The target is the probable Fe(2+)-trafficking protein.

Target sequence: MARLVNCIKLGREAEGLDFPPYPGALGKRIWEEVSKQAWADWMKQQTMLVNENRLNLADARARQYLARQMEKHFFGDGADAVQGYVPPTPPGA

Starting minibinder sequence: NIFKELLRIVVRSGSEEAYYDFGQLMNAKELLESGFLSGKNYRLTKAYFNMLMKKLIKFAKEHQ

Predicted starting complex, target first:
Amino acid sequence: MARLVNCIKLGREAEGLDFPPYPGALGKRIWEEVSKQAWADWMKQQTMLVNENRLNLADARARQYLARQMEKHFFGDGADAVQGYVPPTPPGA
Amino acid sequence: NIFKELLRIVVRSGSEEAYYDFGQLMNAKELLESGFLSGKNYRLTKAYFNMLMKKLIKFAKEHQ
Repeated sequence: MARLVNCIKLGREAEGLDFPPYPGALGKRIWEEVSKQAWADWMKQQTMLVNENRLNLADARARQYLARQMEKHFFGDGADAVQGYVPPTPPGA
Repeated sequence: NIFKELLRIVVRSGSEEAYYDFGQLMNAKELLESGFLSGKNYRLTKAYFNMLMKKLIKFAKEHQ
């Protein structure tokens, strides 16, 4: 029997993760509020972040950056890279 | 499967550090399996995965 959550990213009930994917309150909240599908989407986003920013996961600073991006992805405004900057729309697009 | 075995021991131990390390192990495993990591990022991520495997196997031996 699959464990169901009201997935905050999908906006509907969906199959949740089998265990919290991260320790502490952040991991518990993800386990309670994020579906397997939404977690898989984050994993794709994380791959892009690792490649684009050349992150070394052995470096605690890189892991802290990814944890903040994870929290913002699920529960915040989105990735830091777009915060507070909106370029003008090109003419004639 | 070794990952299910590791998870069972880690959860039973109650160690937040081991739980974090297991989560990072599984995260690294999925990134490596994606096929999309660049060569340097793949090598660095694989080295980290291998380090976590060694660390968690040692942890499991100490907590059996």

All structures and binding outcomes here are computed, not measured.

The first mutant changes binder Leu44 to Val, in helix 3, and ranks worse than the starting design, which remains the incumbent. Both side chains rest against target Asn56, and binder Phe36 gains contact with target Thr47, so the contacts do not explain the drop.

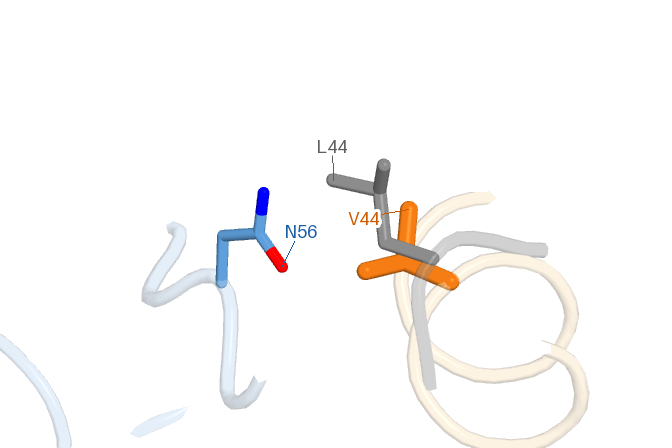
Leu44 to Val beside target Asn56, with the old side chain gray, the new one orange and target residues blue. These views use one predicted model apiece and draw its polar contacts as dashes; the text goes by what most predictions agree on, which may be fewer bonds.

Changing Asn41 to Gln, also in helix 3, greatly improves predicted binding. Asparagine hydrogen-bonds to target Asn51 and the Val50 backbone. Glutamine, one methylene longer, still lies against target Val50 but also meets Arg54 and bonds instead to the backbone of Arg54 and Leu55. Engaging this target loop probably explains the gain. This mutant becomes the incumbent.

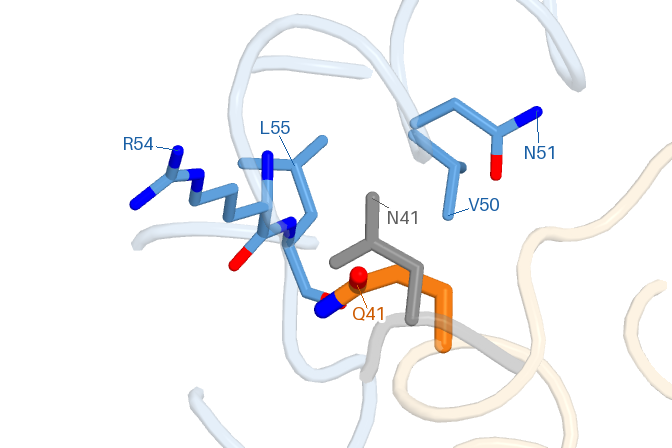
Asn41 to Gln, with target Val50, Asn51, Arg54 and Leu55.

Combining Glu17 to Tyr, Tyr19 to Ile and Tyr20 to Trp in helix 2 gives a far poorer predicted binder. The new rings spread along the target's proline-rich tail, while Ile19 only grazes target Pro23, where tyrosine sat firmly. No single substitution can be blamed, but added contact clearly need not help.

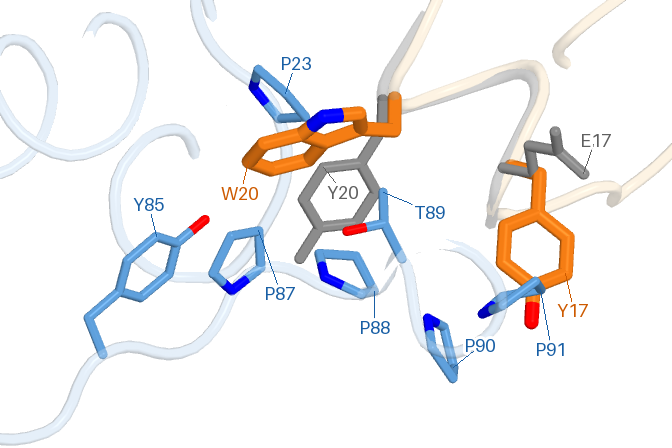
Tyr20 to Trp and Glu17 to Tyr, with target Pro23, Tyr85 and Pro87 through Pro91.

With Ser38 to Glu, in the binder's loop, predicted binding is reduced. The backbone hydrogen bond to target Asn51 survives, but the one from the serine hydroxyl disappears, and binder Gln41 loses its bond to target Leu55. Either loss may contribute.

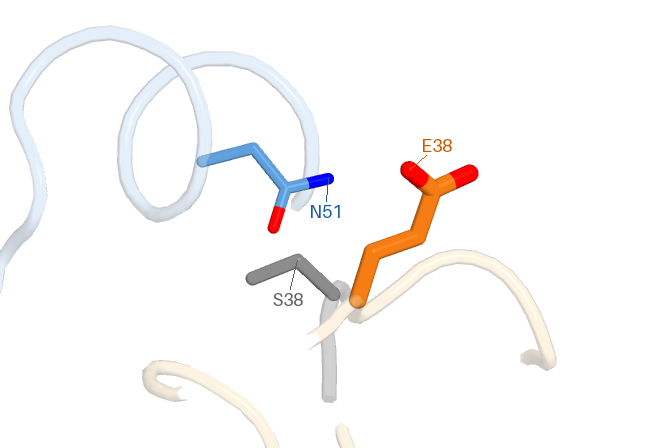
Ser38 to Glu, with target Asn51.

The calculation disfavors Gln24 to Trp in helix 2. Glutamine leans on target Arg63, and tryptophan additionally reaches target Tyr22, Leu57 and Leu66. The bulky ring may fit awkwardly, though the contacts themselves show no penalty.

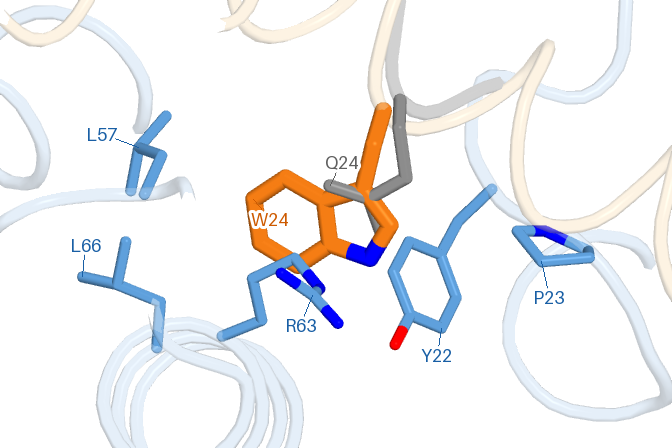
Gln24 to Trp, with target Tyr22, Leu57, Arg63 and Leu66.

A helix 2 mutant carrying Glu17 to Leu, Tyr20 to Met and Glu30 to Val ranks far worse. Binder positions 17 and 20 both let go of target Pro91. Val30 still touches target Met43 but cannot accept the hydrogen bond that target Trp39 donates to glutamate. These losses cannot be weighed separately.

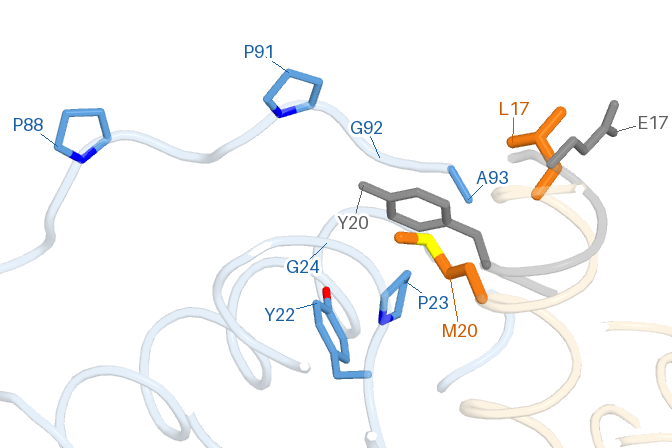
Tyr20 to Met and Glu17 to Leu, with target Pro23 and Pro91.

Lengthening Asn27 to Gln in helix 2 yields a poorer predicted binder. The amide keeps its hydrogen bond to target Gln46, but its packing shifts from target Tyr22 to Trp39. The shorter side chain seems to suit this space better.

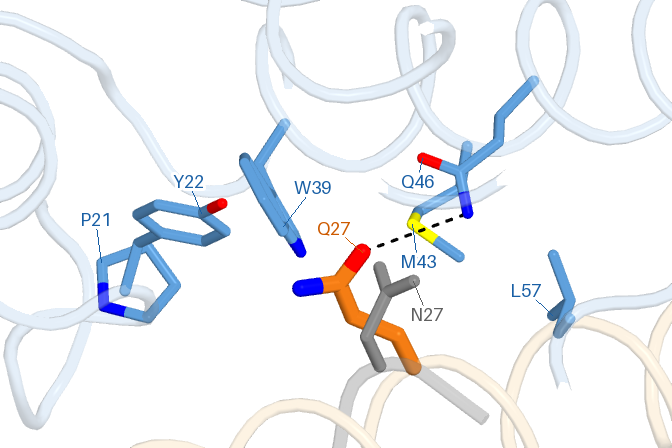
Asn27 to Gln, with target Tyr22, Trp39 and Gln46.

Leu7 to Tyr, Gln24 to Tyr and Gln41 to His, one in each helix, together reduce predicted binding sharply. The tyrosines add contacts along the target loop around Pro20 and Pro23. Histidine stays against target Arg54 but gives up Val50 and the backbone hydrogen bonds, and binder Leu44 and Tyr48 part from target Asn56 and Arg63, respectively. Helix 3 may be seated less well.

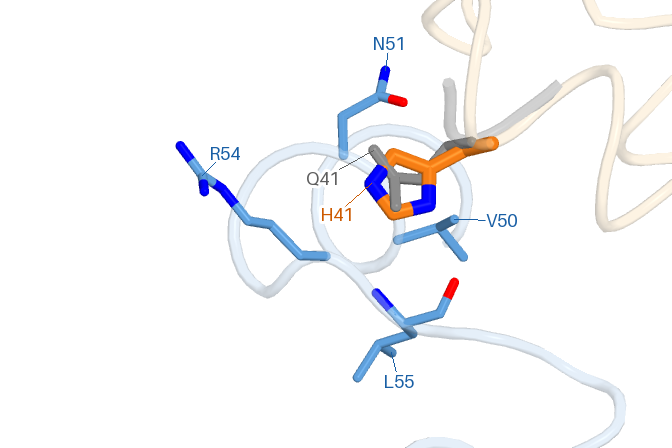
Gln41 to His, with target Val50, Asn51, Arg54 and Leu55.

The helix 1 mutant Leu7 to Asn is predicted to bind more weakly. Leucine lies against the ring of target Phe19, whereas polar asparagine finds no lasting partner. That ring appears to need a hydrophobic neighbor.

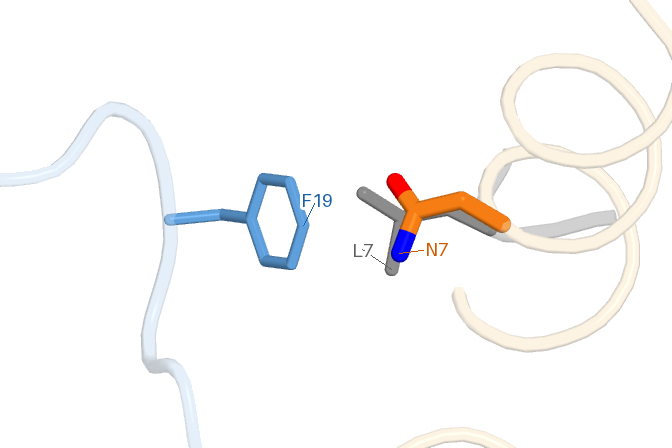
Leu7 to Asn, with target Phe19.

Tyr20 to Glu, Gln24 to Phe and Gln41 to Met are disfavored as a set. Phe24 adds contact with target Tyr22 and Pro23, but Glu20 loses target Pro91, and binder Tyr48 leaves target Arg63. Met41 keeps glutamine's packing without its hydrogen bonds. This mutant alone cannot tell us which change matters.

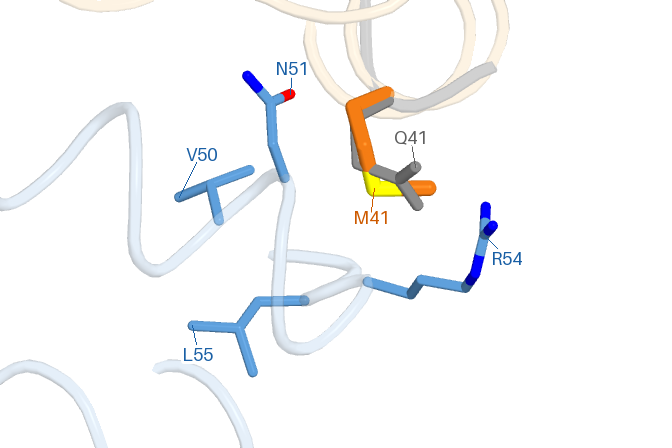
Gln41 to Met, with target Val50, Asn51, Arg54 and Leu55.

Phe36 to Met and Ser38 to Glu in the loop, with Lys40 to Asp in helix 3, make a better predicted binder. Both loop positions keep their backbone hydrogen bonds to target Asn51, and Glu38 replaces serine's side-chain bond with packing. Neither residue at position 40 holds a steady contact, although the added negative charge may suit nearby target Arg54. Glu38 was disfavored alone, so its companions evidently matter. All three substitutions pass into the new incumbent.

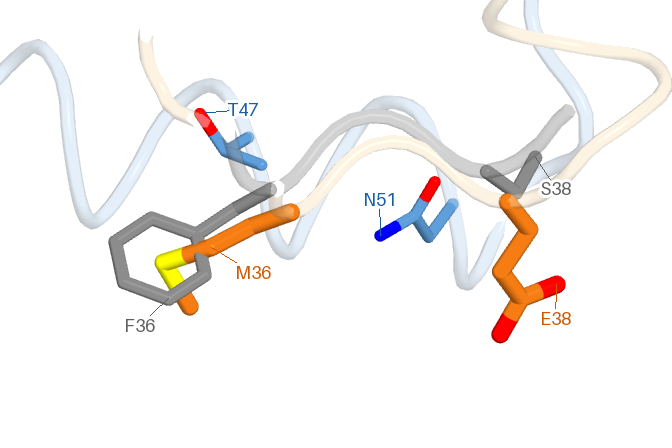
Phe36 to Met and Ser38 to Glu, with target Thr47 and Asn51.

On its own, Tyr20 to Glu ranks worse. In this incumbent, tyrosine contacts target Pro23 and Pro90 and hydrogen-bonds to Arg63, while glutamate retains only Pro23. Aromatic rings stack well on prolines, and a negative charge apparently cannot compensate, even near an arginine.

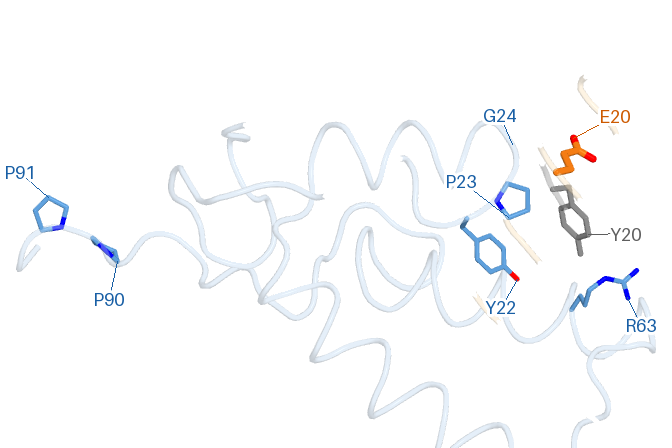
Tyr20 to Glu, with target Pro23, Arg63 and Pro90.

Predicted binding improves with Gly23 to Ser in helix 2. Glycine brushes target Pro21, and serine adds only faint contact with target Tyr22 and Pro23. It may fill a small gap or steady the helix, since glycine is unusually flexible. Ser23 joins the incumbent.

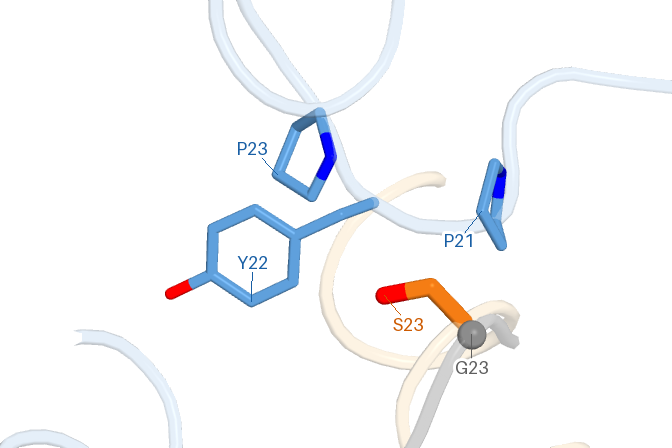
Gly23 to Ser, with target Pro21, Tyr22 and Pro23.

Reverting Glu38 to Ser leaves predicted binding essentially unchanged, and Glu38 stays. The backbone hydrogen bond to target Asn51 persists, but serine does not recover its earlier side-chain bond, which may be why it no longer has an advantage.

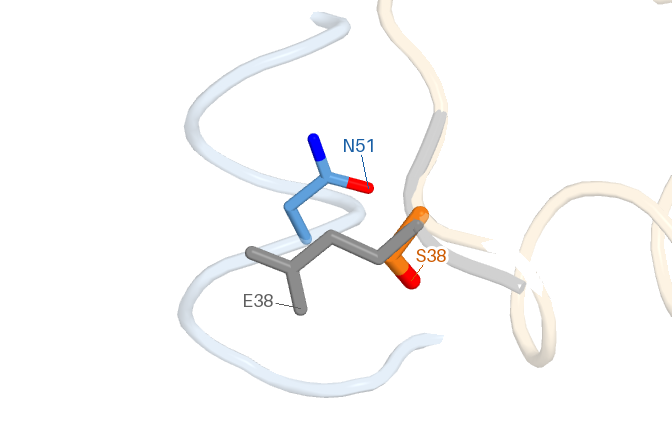
Glu38 to Ser, with target Asn51.

Gln41 to Met, now made alone, ranks about level with the incumbent and is not kept. Methionine forfeits the hydrogen bonds to the target backbone but nestles against target Val50, Arg54 and Leu55, while binder Glu38 gains a salt bridge to that arginine. These changes may offset each other.

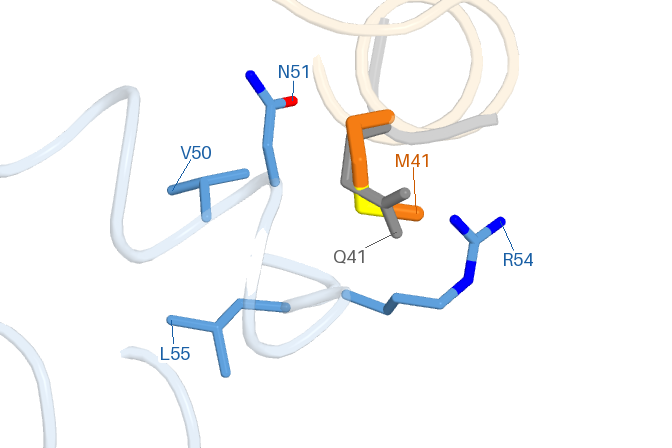
Gln41 to Met, with target Val50, Asn51, Arg54 and Leu55.

The calculation neither favors nor disfavors Gln41 to Leu, so glutamine remains. Leucine contacts target Val50, Asn51 and Arg54 without hydrogen bonding. Glutamine, methionine and leucine all touch both Val50 and Arg54, unlike the original asparagine, which suggests that this shared packing matters more than the amide.

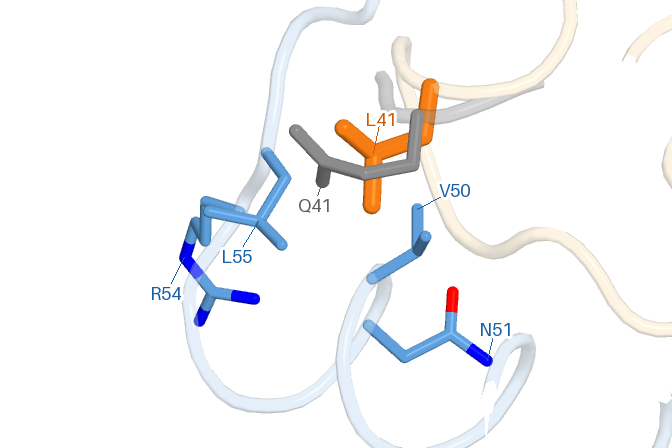
Gln41 to Leu, with target Val50, Asn51, Arg54 and Leu55.

A mutant with Gln24 to Phe, Met36 to Lys and Asp40 to Glu is predicted to bind far more weakly. The incumbent's Asp40 now forms a salt bridge with target Arg54, which Glu40 fails to keep. Phe24 picks up target Tyr22 as binder Tyr20 loses both that contact and its hydrogen bond to target Arg63, so the rings may compete for space. Lys36 preserves the backbone bond to target Asn51. The individual costs remain unresolved.

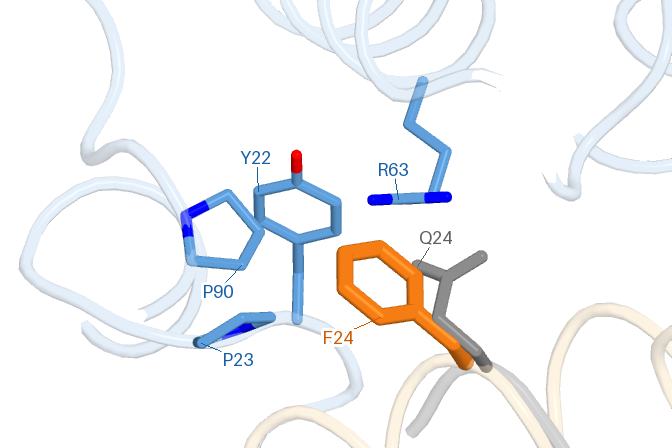
Gln24 to Phe, with target Tyr22, Pro23, Arg63 and Pro90.

Glu16 to Arg, in helix 2, makes no appreciable difference to predicted binding and is not retained. Both residues merely skim target Pro23 and Gly24, with arginine also grazing Pro91 and Gly92. Charge seems to matter little at this edge.

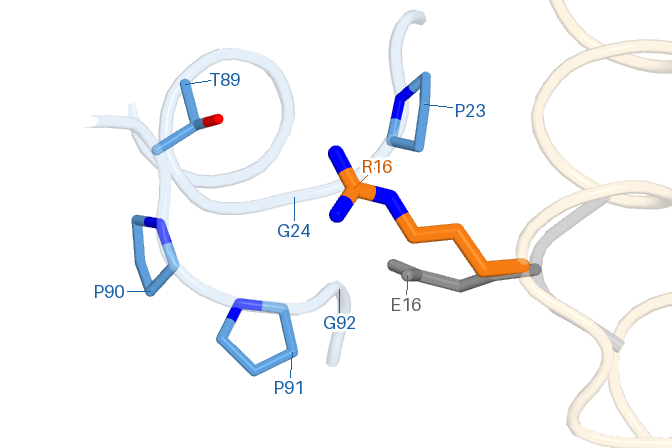
Glu16 to Arg, with target Pro23, Gly24, Pro91 and Gly92.

The best design overall carries Gly23 to Ser, Phe36 to Met, Ser38 to Glu, Lys40 to Asp and Asn41 to Gln. It ranks far better than the start, and its interface is predicted with confidence.

Final sequence: NIFKELLRIVVRSGSEEAYYDFSQLMNAKELLESGMLEGDQYRLTKAYFNMLMKKLIKFAKEHQ

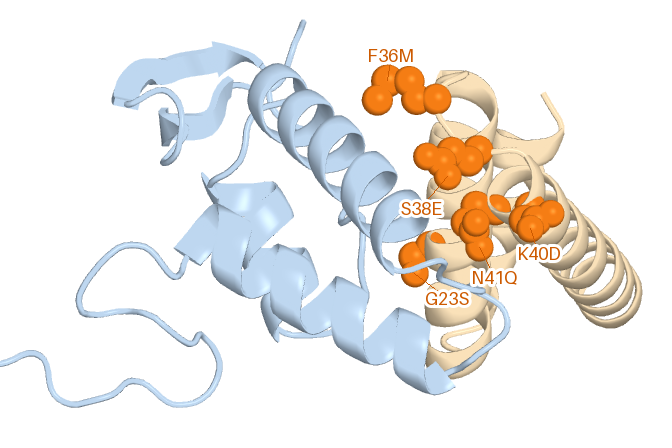
The final complex, with the target pale blue, the binder pale orange and side chains that differ from the start as orange spheres.

Against this target, the predictions favor a binder whose position 41 packs against both target Val50 and Arg54. Glutamine does so while bonding to the target backbone, and methionine or leucine serves about equally well. Nearby, the preferred design holds target Asn51 through the backbone of loop positions 36 and 38 and pairs Asp40 with target Arg54, although that aspartate is never tested alone.

Elsewhere, the predictions favor hydrophobic Leu7 on target Phe19, aromatic Tyr20 by target Pro23 and Arg63, serine over glycine at position 23, and the short amide of Asn27 at target Gln46. Binder Tyr19, Phe22, Glu30, Leu31, Leu37 and Tyr48 also line the interface, but no mutant isolates their contributions.

The calculation argues against shortening Leu44 to Val, lengthening Asn27 to Gln, and placing asparagine at position 7 or glutamate at position 20. It also favors keeping Gln24, since every mutant with an aromatic ring there ranks worse, even though the ring touches more of the target.